The target is an IS200/IS605 family transposase from Acinetobacter.

Target sequence: MTAHPHCKYNLDFTLVLKTKDNKSFFDEAMLCRVKEIVKKLSSENDIELTGFDGHENHIKLNLLMHPNLTPSKFINTLKTVTSRHLRKEFPIQQSQFYYKERVIWDRGYCLVTSGDFGHTIDTYLNNEI

Starting minibinder: MKAYFKLTYEDKKTGEQVIVELRIKTDDEELVDRIWRAYQDAKVEDKLEGYKLVRVALVVTDN

Structure prediction before any mutation:
């Protein structure tokens, strides 16, 4: 049997994205749409969305993905596509929080392997890193 | 951008954990992705004597 080490490991990650300026932008309807969009984008990139935790100013995603994925490309696609859809579908909320802006996400992100990274995630959310 | 890597190593005999931090200021997203990949490979390959890399965290922020 041929060894396939790159085929034998998908890793479980938590990805945290926060809204630009930590604004409480998301309501339930927006988060439902973000989850749908993230699930579709994940499946198109051989990533399984195994958990979704939405909050008013951030999301936490549990992702099962191959470690050869380039995180910046996936994350940038996620931000671009969700921003475009939310701007089109929720124009009143968009203008109330991000007047004349196309970007709703903070430029950063927090990407951790599964485990207790609560302190690291909180530090990111609070702009303390 | 700033990239902060927090690495948790575990002593294979005792289970005691040690944290190593790396902070990089760069505009090169591909460099950050390559470093991330290298740590994931190191975690899976587990070639260190005495310790294993058990967790990797990456936080990217603005400058």

Every structure and every change in binding described here comes from a computer prediction, with nothing measured at the bench.

## Round 1: Glu29 and Ala57

Mutating the binder's Glu29 to Gly and Ala57 to Glu sends computed binding sharply down. Glu29, in the first helix, rests against target Ser72 and hydrogen bonds to Asn76, whereas glycine only grazes Ser72. In the third strand, Glu57 keeps alanine's contact with target Val112 but trades Phe117 for a hydrogen bond to Thr120. A charge beside these greasy residues may be costly, and glycine may loosen the helix. The starting design remains the current lead.

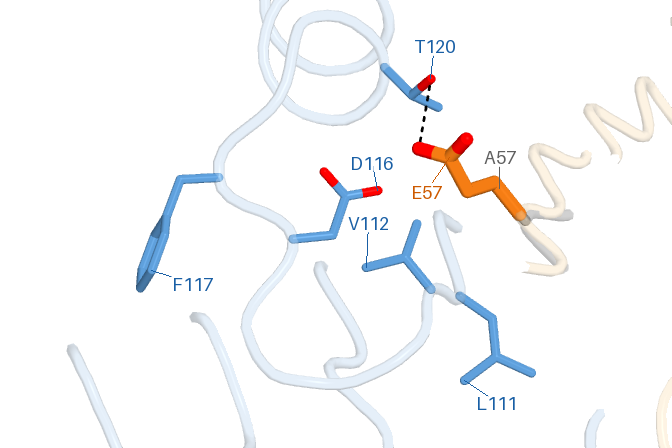
Binder Ala57 to Glu near target Val112, Phe117 and Thr120, with the old side chain gray, the new one orange and the target's residues blue. Here and below, any dashes link polar atoms that lie close in one sampled model; the description keeps to bonds found in a majority of the models.

## Round 2: Lys6 and Val44

With Lys6 to Tyr and Val44 to Thr, the binder comes out behind in the prediction. Tyr6, in the first strand, leans on target Thr120 without the hydrogen bond lysine makes. In the helix, the more polar Thr44 loses valine's hold on target Tyr9. A new contact between binder Thr61 and target Ile129 apparently cannot make up the difference, and both mutations are dropped.

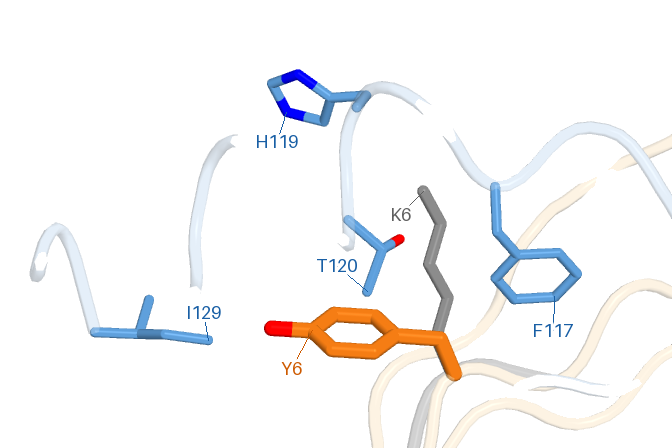
Binder Lys6 to Tyr, with target Phe117, His119 and Thr120.

## Round 3: Glu29 and Lys43

Glu29 to Ile plus Lys43 to Val is predicted to be strongly deleterious. Ile29 still meets target Ser72 but cannot hydrogen bond to Asn76, and Val43 gives up lysine's faint touch on target Leu11. Binder Arg37 gains a hydrogen bond to target Asn68. These changes look small for such a drop, so two beta-branched residues may also be straining the helix. The current lead stands.

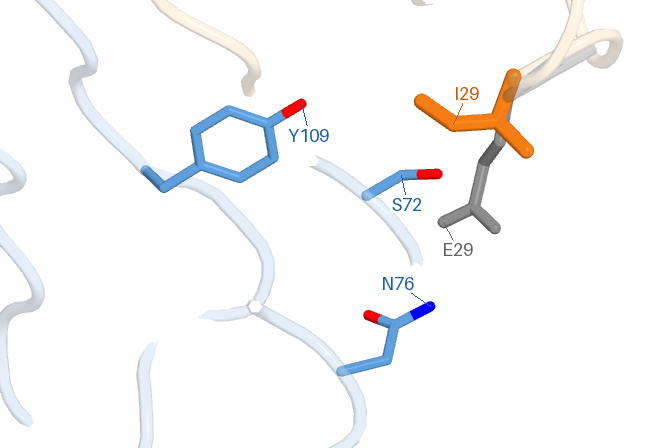
Binder Glu29 to Ile beside target Ser72, Asn76 and Tyr109.

## Round 4: Lys6 and Asp33

Computed binding falls steeply with Lys6 to Gln and Asp33 to Ile, and the binder can no longer be placed reliably. In the current lead, the helix residue Asp33 nestles against target Thr70, Pro71 and Ser72, hydrogen bonding to the serine's backbone and side chain. Aspartate is well suited to capping the start of a target helix like this, and isoleucine has no polar group for the job. The shorter Gln6 might also miss target Thr120. Neither is kept.

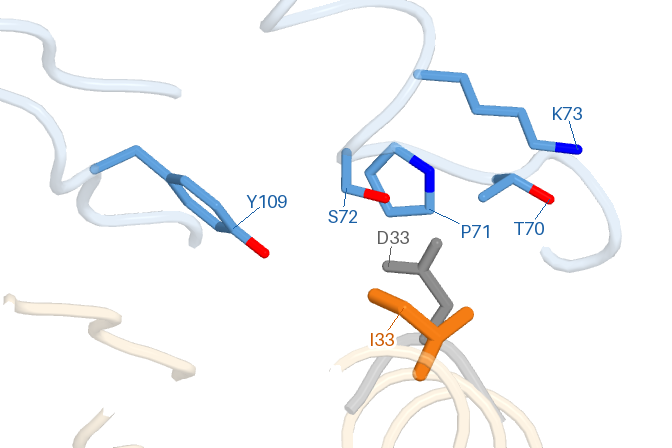
Binder Asp33 to Ile, with target Thr70, Pro71 and Ser72.

## Round 5: Val59 and Asp62

Val59 to Gly together with Asp62 to Ala comes out far behind in the prediction. Val59, in the third strand, fits against target Cys110, Tyr124 and Ile129, and the loop residue Asp62 forms a salt bridge with target Arg107. Without these side chains the binder shifts: Gly59 skims target Leu111, Val112 and Phe117, while Ala62 pairs with the backbone of Tyr109. Binder Asp33 also loses part of its grip. The originals, which stay, probably help keep the strand aligned.

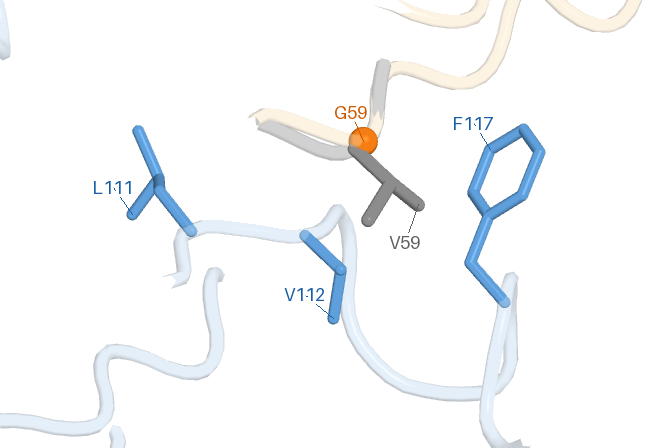
Binder Val59 to Gly near target Leu111, Val112 and Phe117, with the old binder laid onto the new pose.

## Round 6: Trp36 and Ala57

The pairing of Trp36 to Tyr and Ala57 to Phe is predicted to do severe harm, leaving no trustworthy binding arrangement. In the current lead, Trp36 reaches from the helix across target Phe13, Pro71 and Leu111. Tyrosine may cover this hydrophobic patch less fully, and phenylalanine may be too bulky where Ala57 meets target Val112. The two effects cannot be separated, and the variant is discarded.

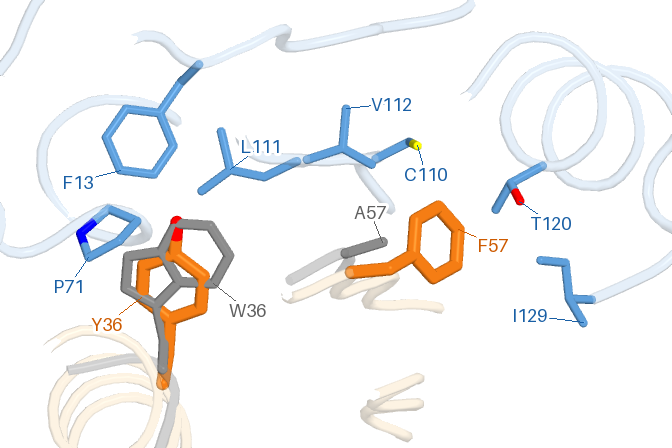
Binder Trp36 to Tyr and Ala57 to Phe, with target Phe13, Pro71, Leu111 and Val112.

## Round 7: Arg23 and Ala57

After Arg23 to Glu and Ala57 to Ile, computed binding goes down a long way. Position 23, in the second strand, loses only a glancing contact with target Ile129. Ile57 touches target Val112 and Thr120 rather than Val112 and Phe117, and neighboring Val56 loses its backbone pairing with target Thr113. This suggests that the larger side chain wedges the strands apart, although the charge reversal could contribute. The current lead is unchanged.

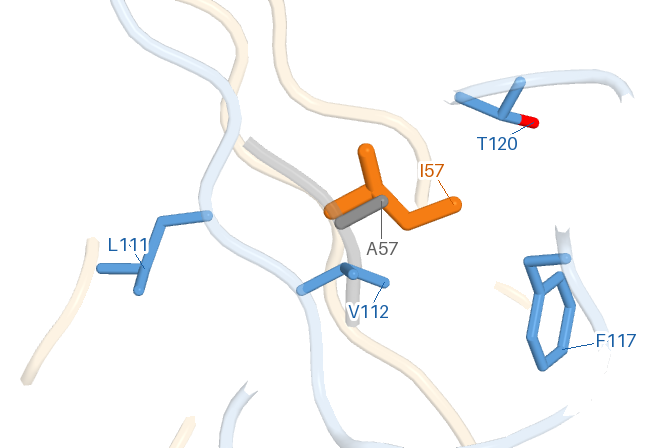
Binder Ala57 to Ile among target Val112, Phe117 and Thr120.

## Round 8: Val44 and Asp62

Val44 to Leu with Asp62 to Lys lowers computed binding. Leu44 leaves target Tyr9 for Leu11 and Pro67, so both substitutions tried here lose the tyrosine. Lys62 still lies against target Arg107, but a salt bridge has become a meeting of positive charges, which is likely unfavorable. The pair is set aside.

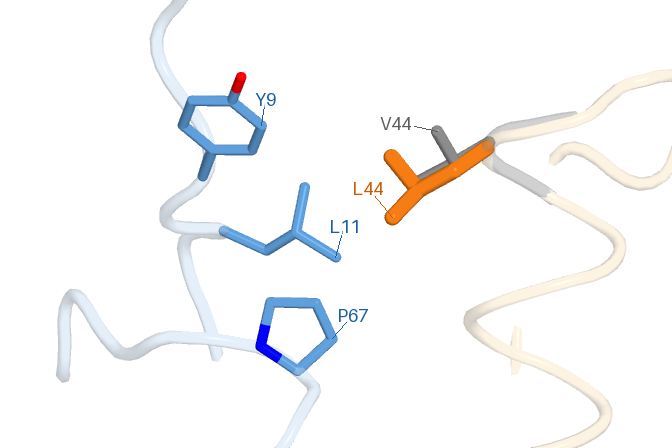
Binder Val44 to Leu, with target Tyr9, Leu11 and Pro67.

## Round 9: Asp33 and Val60

The prediction puts Asp33 to His and Val60 to Tyr far behind the current lead, with no dependable placement on the target. Histidine is larger than aspartate and lacks its negative charge, so it may fit poorly at target Ser72. Val60 normally lies against target Tyr109 and pairs with its backbone, an arrangement a large ring could disturb. Neither mutation carries forward.

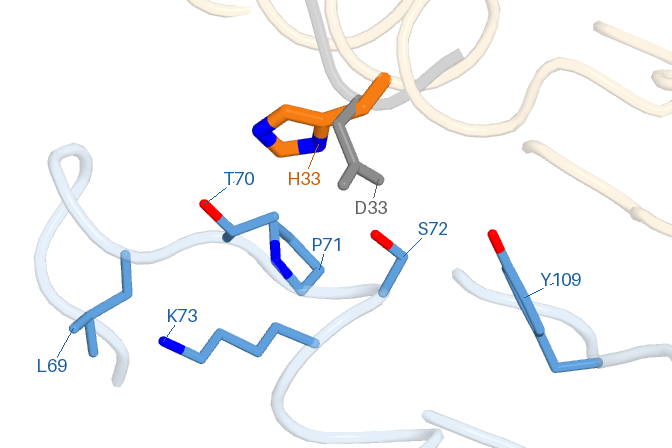
Binder Asp33 to His near target Thr70, Pro71 and Ser72.

## Round 10: Arg23 and Arg55

Changing Arg23 to Lys and Arg55 to Ile is predicted to be neutral. Lys23 has no steady target partner. In the third strand, Ile55 touches target Asp116 where arginine touches Phe117, and binder Ala57 exchanges Phe117 for Thr120. Neither arginine appears essential, but with no gain the current lead stays.

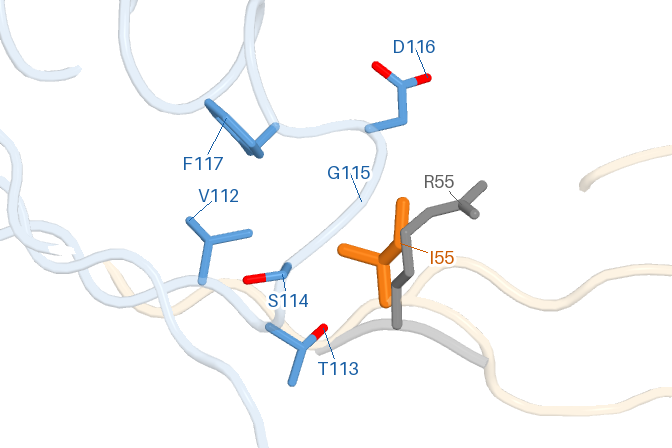
Binder Arg55 to Ile alongside target Gly115, Asp116 and Phe117.

## Round 11: Asp33 and Leu58

Asp33 to Asn and Leu58 to Met bring a large fall in computed binding. Asn33 keeps target Thr70 and a hydrogen bond to Ser72, but loses Pro71 and the bond to the serine's backbone. In the third strand, Met58 preserves leucine's contact with target Tyr109 and backbone pairing with Leu111, and adds Pro71. The lost contacts hint that even a close, uncharged mimic cannot replace Asp33, though methionine may share the blame. Both are rejected.

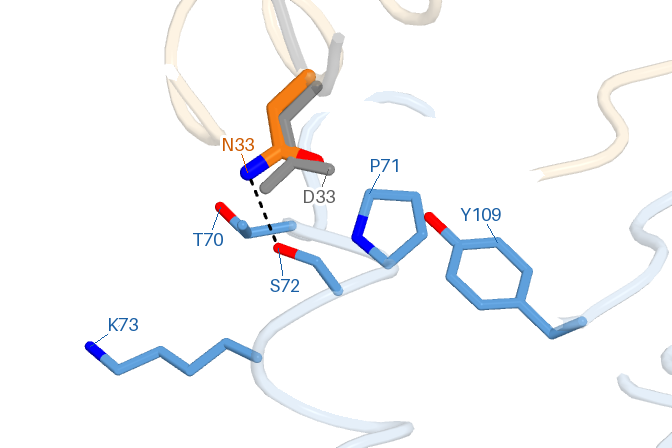
Binder Asp33 to Asn, with target Thr70, Pro71 and Ser72.

## Round 12: Asp33 and Trp36

Mutating Asp33 to Leu and Trp36 to Leu is predicted to be highly deleterious, and the binder's position becomes uncertain. Leucine cannot reproduce aspartate's hydrogen bonds to target Ser72, and it offers less surface than tryptophan to Phe13, Pro71 and Leu111. The helix plausibly loses a polar and a hydrophobic anchor at once. The current lead holds.

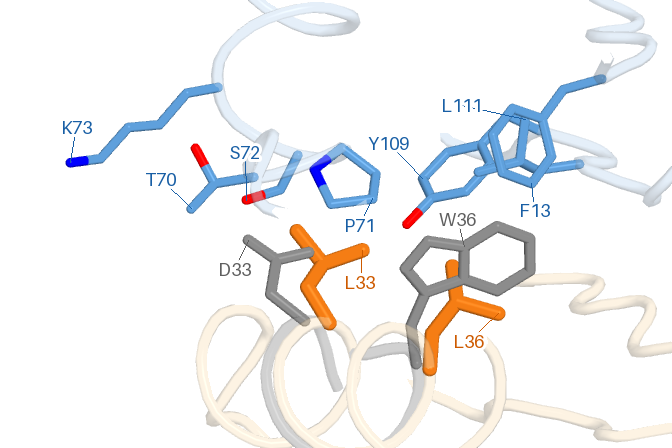
Binder Asp33 to Leu and Trp36 to Leu near target Phe13, Pro71, Ser72 and Leu111, with the variant laid onto the earlier design's pose.

## Round 13: Glu29 and Leu58

With Glu29 to Ala and Leu58 to Tyr, computed binding plunges and no convincing complex emerges. Alanine cannot make glutamate's hydrogen bond to target Asn76, and tyrosine may crowd the place where Leu58 meets target Tyr109 and Leu111. Without a reliable structure these remain guesses, and neither mutation is retained.

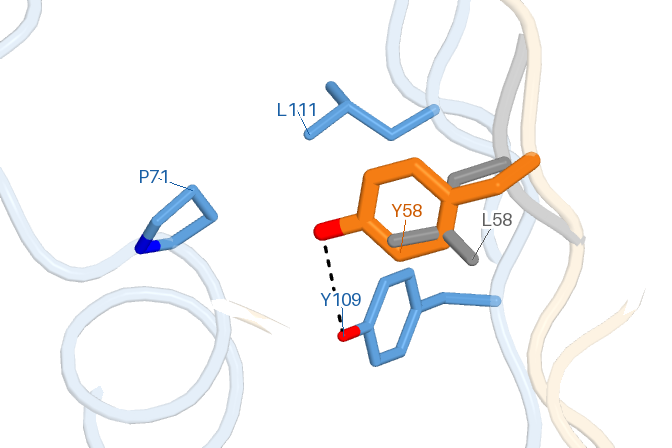
Binder Leu58 to Tyr, with target Pro71, Tyr109 and Leu111.

## Round 14: Gln40 and Asp62

Gln40 to Ile combined with Asp62 to Glu comes out far ahead in the prediction. Gln40, in the helix, lies against target Leu11 and Phe13. Isoleucine meets Phe13 and Pro67 instead, and probably suits this nonpolar surface better than an amide does. Glu62 keeps a negative charge against target Arg107, though no salt bridge appears in this model. Elsewhere, binder Arg37 gains a hydrogen bond to target Asn68, and Ala57 loses Phe117. The mutations share the credit, and this becomes the current lead.

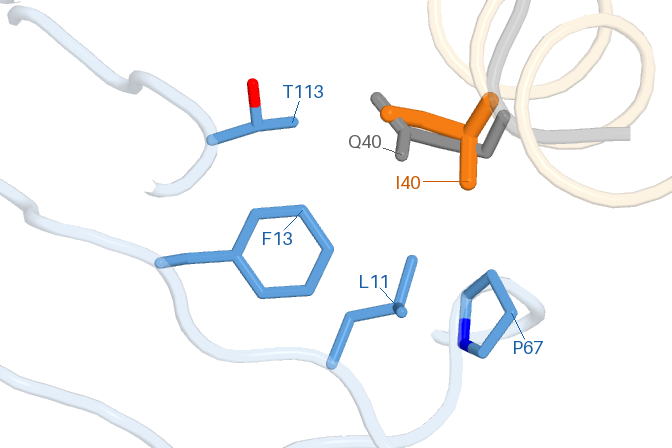
Binder Gln40 to Ile among target Leu11, Phe13 and Pro67.

## Round 15: Thr8 and Arg55

Thr8 to Val and Arg55 to Gly raise computed binding. Thr8, in the first strand, has no steady target contact, but the similarly shaped, nonpolar valine settles against target Phe117. Arg55 lies along target Gly115 and Asp116 in the current lead, whereas glycine only brushes Thr113 and Phe117. Binder Ala57 also regains Phe117, so the pair may give that ring a snugger hydrophobic seat. Both mutations join the current lead.

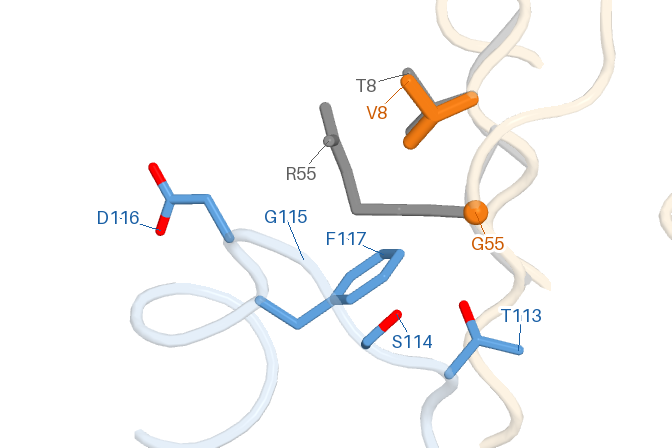
Binder Thr8 to Val and Arg55 to Gly, with target Thr113, Gly115, Asp116 and Phe117.

## Round 16: Glu29 and Ile40

Computed binding drops heavily on changing Glu29 to Gln and Ile40 to Asp. Gln29 stays against target Ser72 and adds a hydrogen bond to Tyr109. Asp40 keeps target Phe13 but loses Pro67, placing a charge on a nonpolar surface, which is probably costly. The rest of the helix suffers too: Lys43 loses target Thr113, and Asp33 loses Pro71 and its bond to the Ser72 backbone. The variant is dropped.

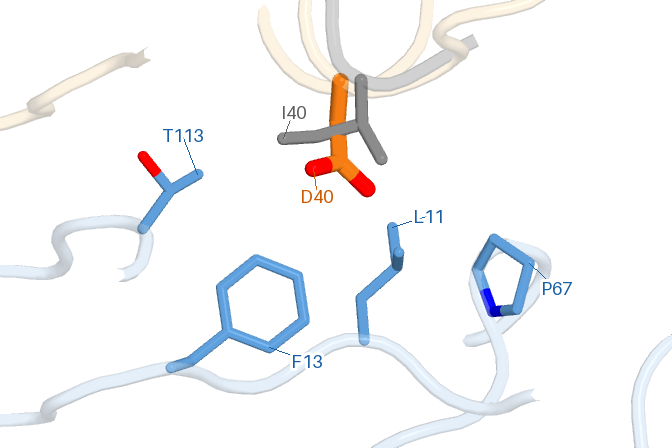
Binder Ile40 to Asp near target Leu11, Phe13 and Pro67.

## Round 17: Arg37 and Val60

Arg37 to Asn with Val60 to Leu leaves computed binding about level. Asn37 trades arginine's contact with target Asn68 for light touches from Pro67 to Pro71. Leu60 loses target Gly108 but still lies against Tyr109 and pairs with its backbone. New contacts may offset the losses: binder Met1 meets target Arg107, Trp36 meets Val112, and Glu29 hydrogen bonds to Asn76 again. The current lead is kept.

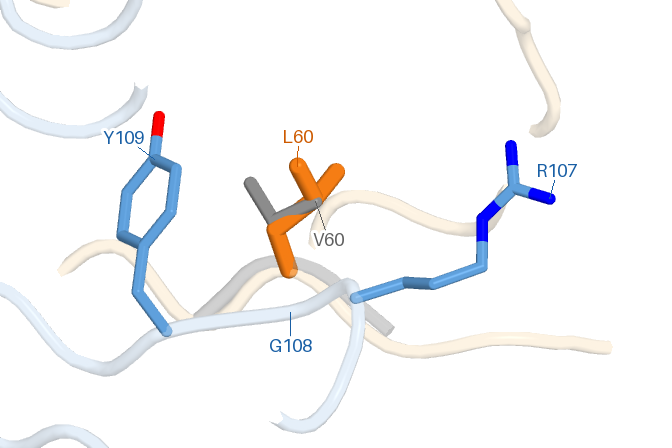
Binder Val60 to Leu beside target Arg107, Gly108 and Tyr109.

## Round 18: Ala57 and Leu58

Ala57 to Ser and Leu58 to Lys are together predicted to be very deleterious. Ser57 retains target Val112 and Phe117, while Lys58 keeps the backbone pairing with Leu111, lies against it and Tyr109, and hydrogen bonds to the tyrosine. Yet binder Asp33 loses target Pro71 and its bond to the Ser72 backbone. Polar groups in this greasy stretch may be hard to bury and may displace the helix. Neither is adopted.

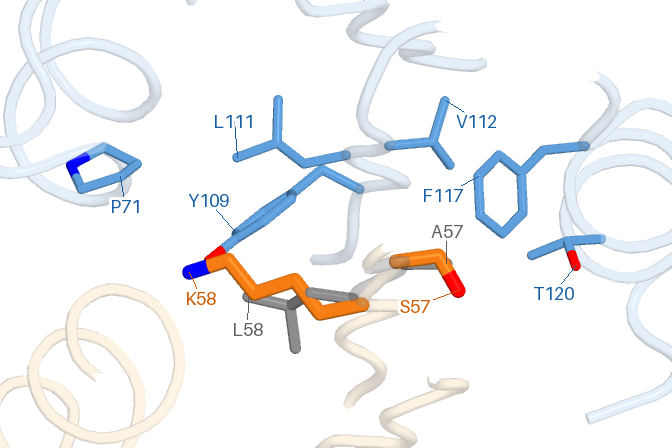
Binder Ala57 to Ser and Leu58 to Lys, with target Tyr109, Leu111, Val112 and Phe117.

## The final design

The best design comes from round 15 and carries Thr8 to Val, Gln40 to Ile, Arg55 to Gly and Asp62 to Glu. It comes out far ahead of the start in the prediction, with a confidently modelled interface.

Final sequence: MKAYFKLVYEDKKTGEQVIVELRIKTDDEELVDRIWRAYIDAKVEDKLEGYKLVGVALVVTEN

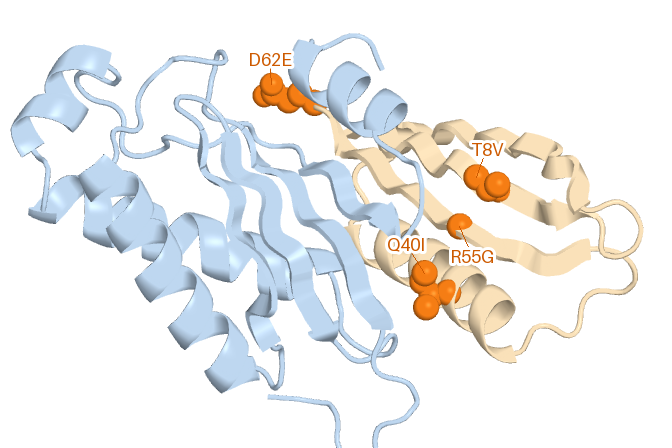
The final complex, with the target pale blue, the binder pale orange and side chains that differ from the start as orange spheres.

## What this target wants

The predictions favor a binder strand, Val56 to Val60, that pairs with the target backbone at Thr113, Leu111 and Tyr109. Its side chains do best nonpolar and modest in size: alanine at 57, leucine at 58, valine at 59, and valine or leucine at 60. Just beyond, an acidic residue at 62 suits target Arg107, and Glu62 forms a salt bridge with it in the final model. Val8, introduced with Gly55, helps cover target Phe117, while Lys6 hydrogen bonds to Thr120.

On the helix, the predictions favor Asp33 at target Ser72, the broad ring of Trp36 across Phe13, Pro71 and Leu111, a hydrophobic Ile40 by Phe13 and Pro67, and Val44 against Tyr9. Glu29 is also worth keeping, since every variant replacing it falls far behind, though its intermittent bond to target Asn76 does not fully explain why. Positions 23, 37 and 55 look more tolerant.

Because mutations come in pairs, each single-position preference is an inference. With that caveat, the predictions argue against replacing Asp33, shrinking Trp36 or Val59, adding bulk or polarity at 57 and 58, and putting a negative charge at 40 or a positive one at 62.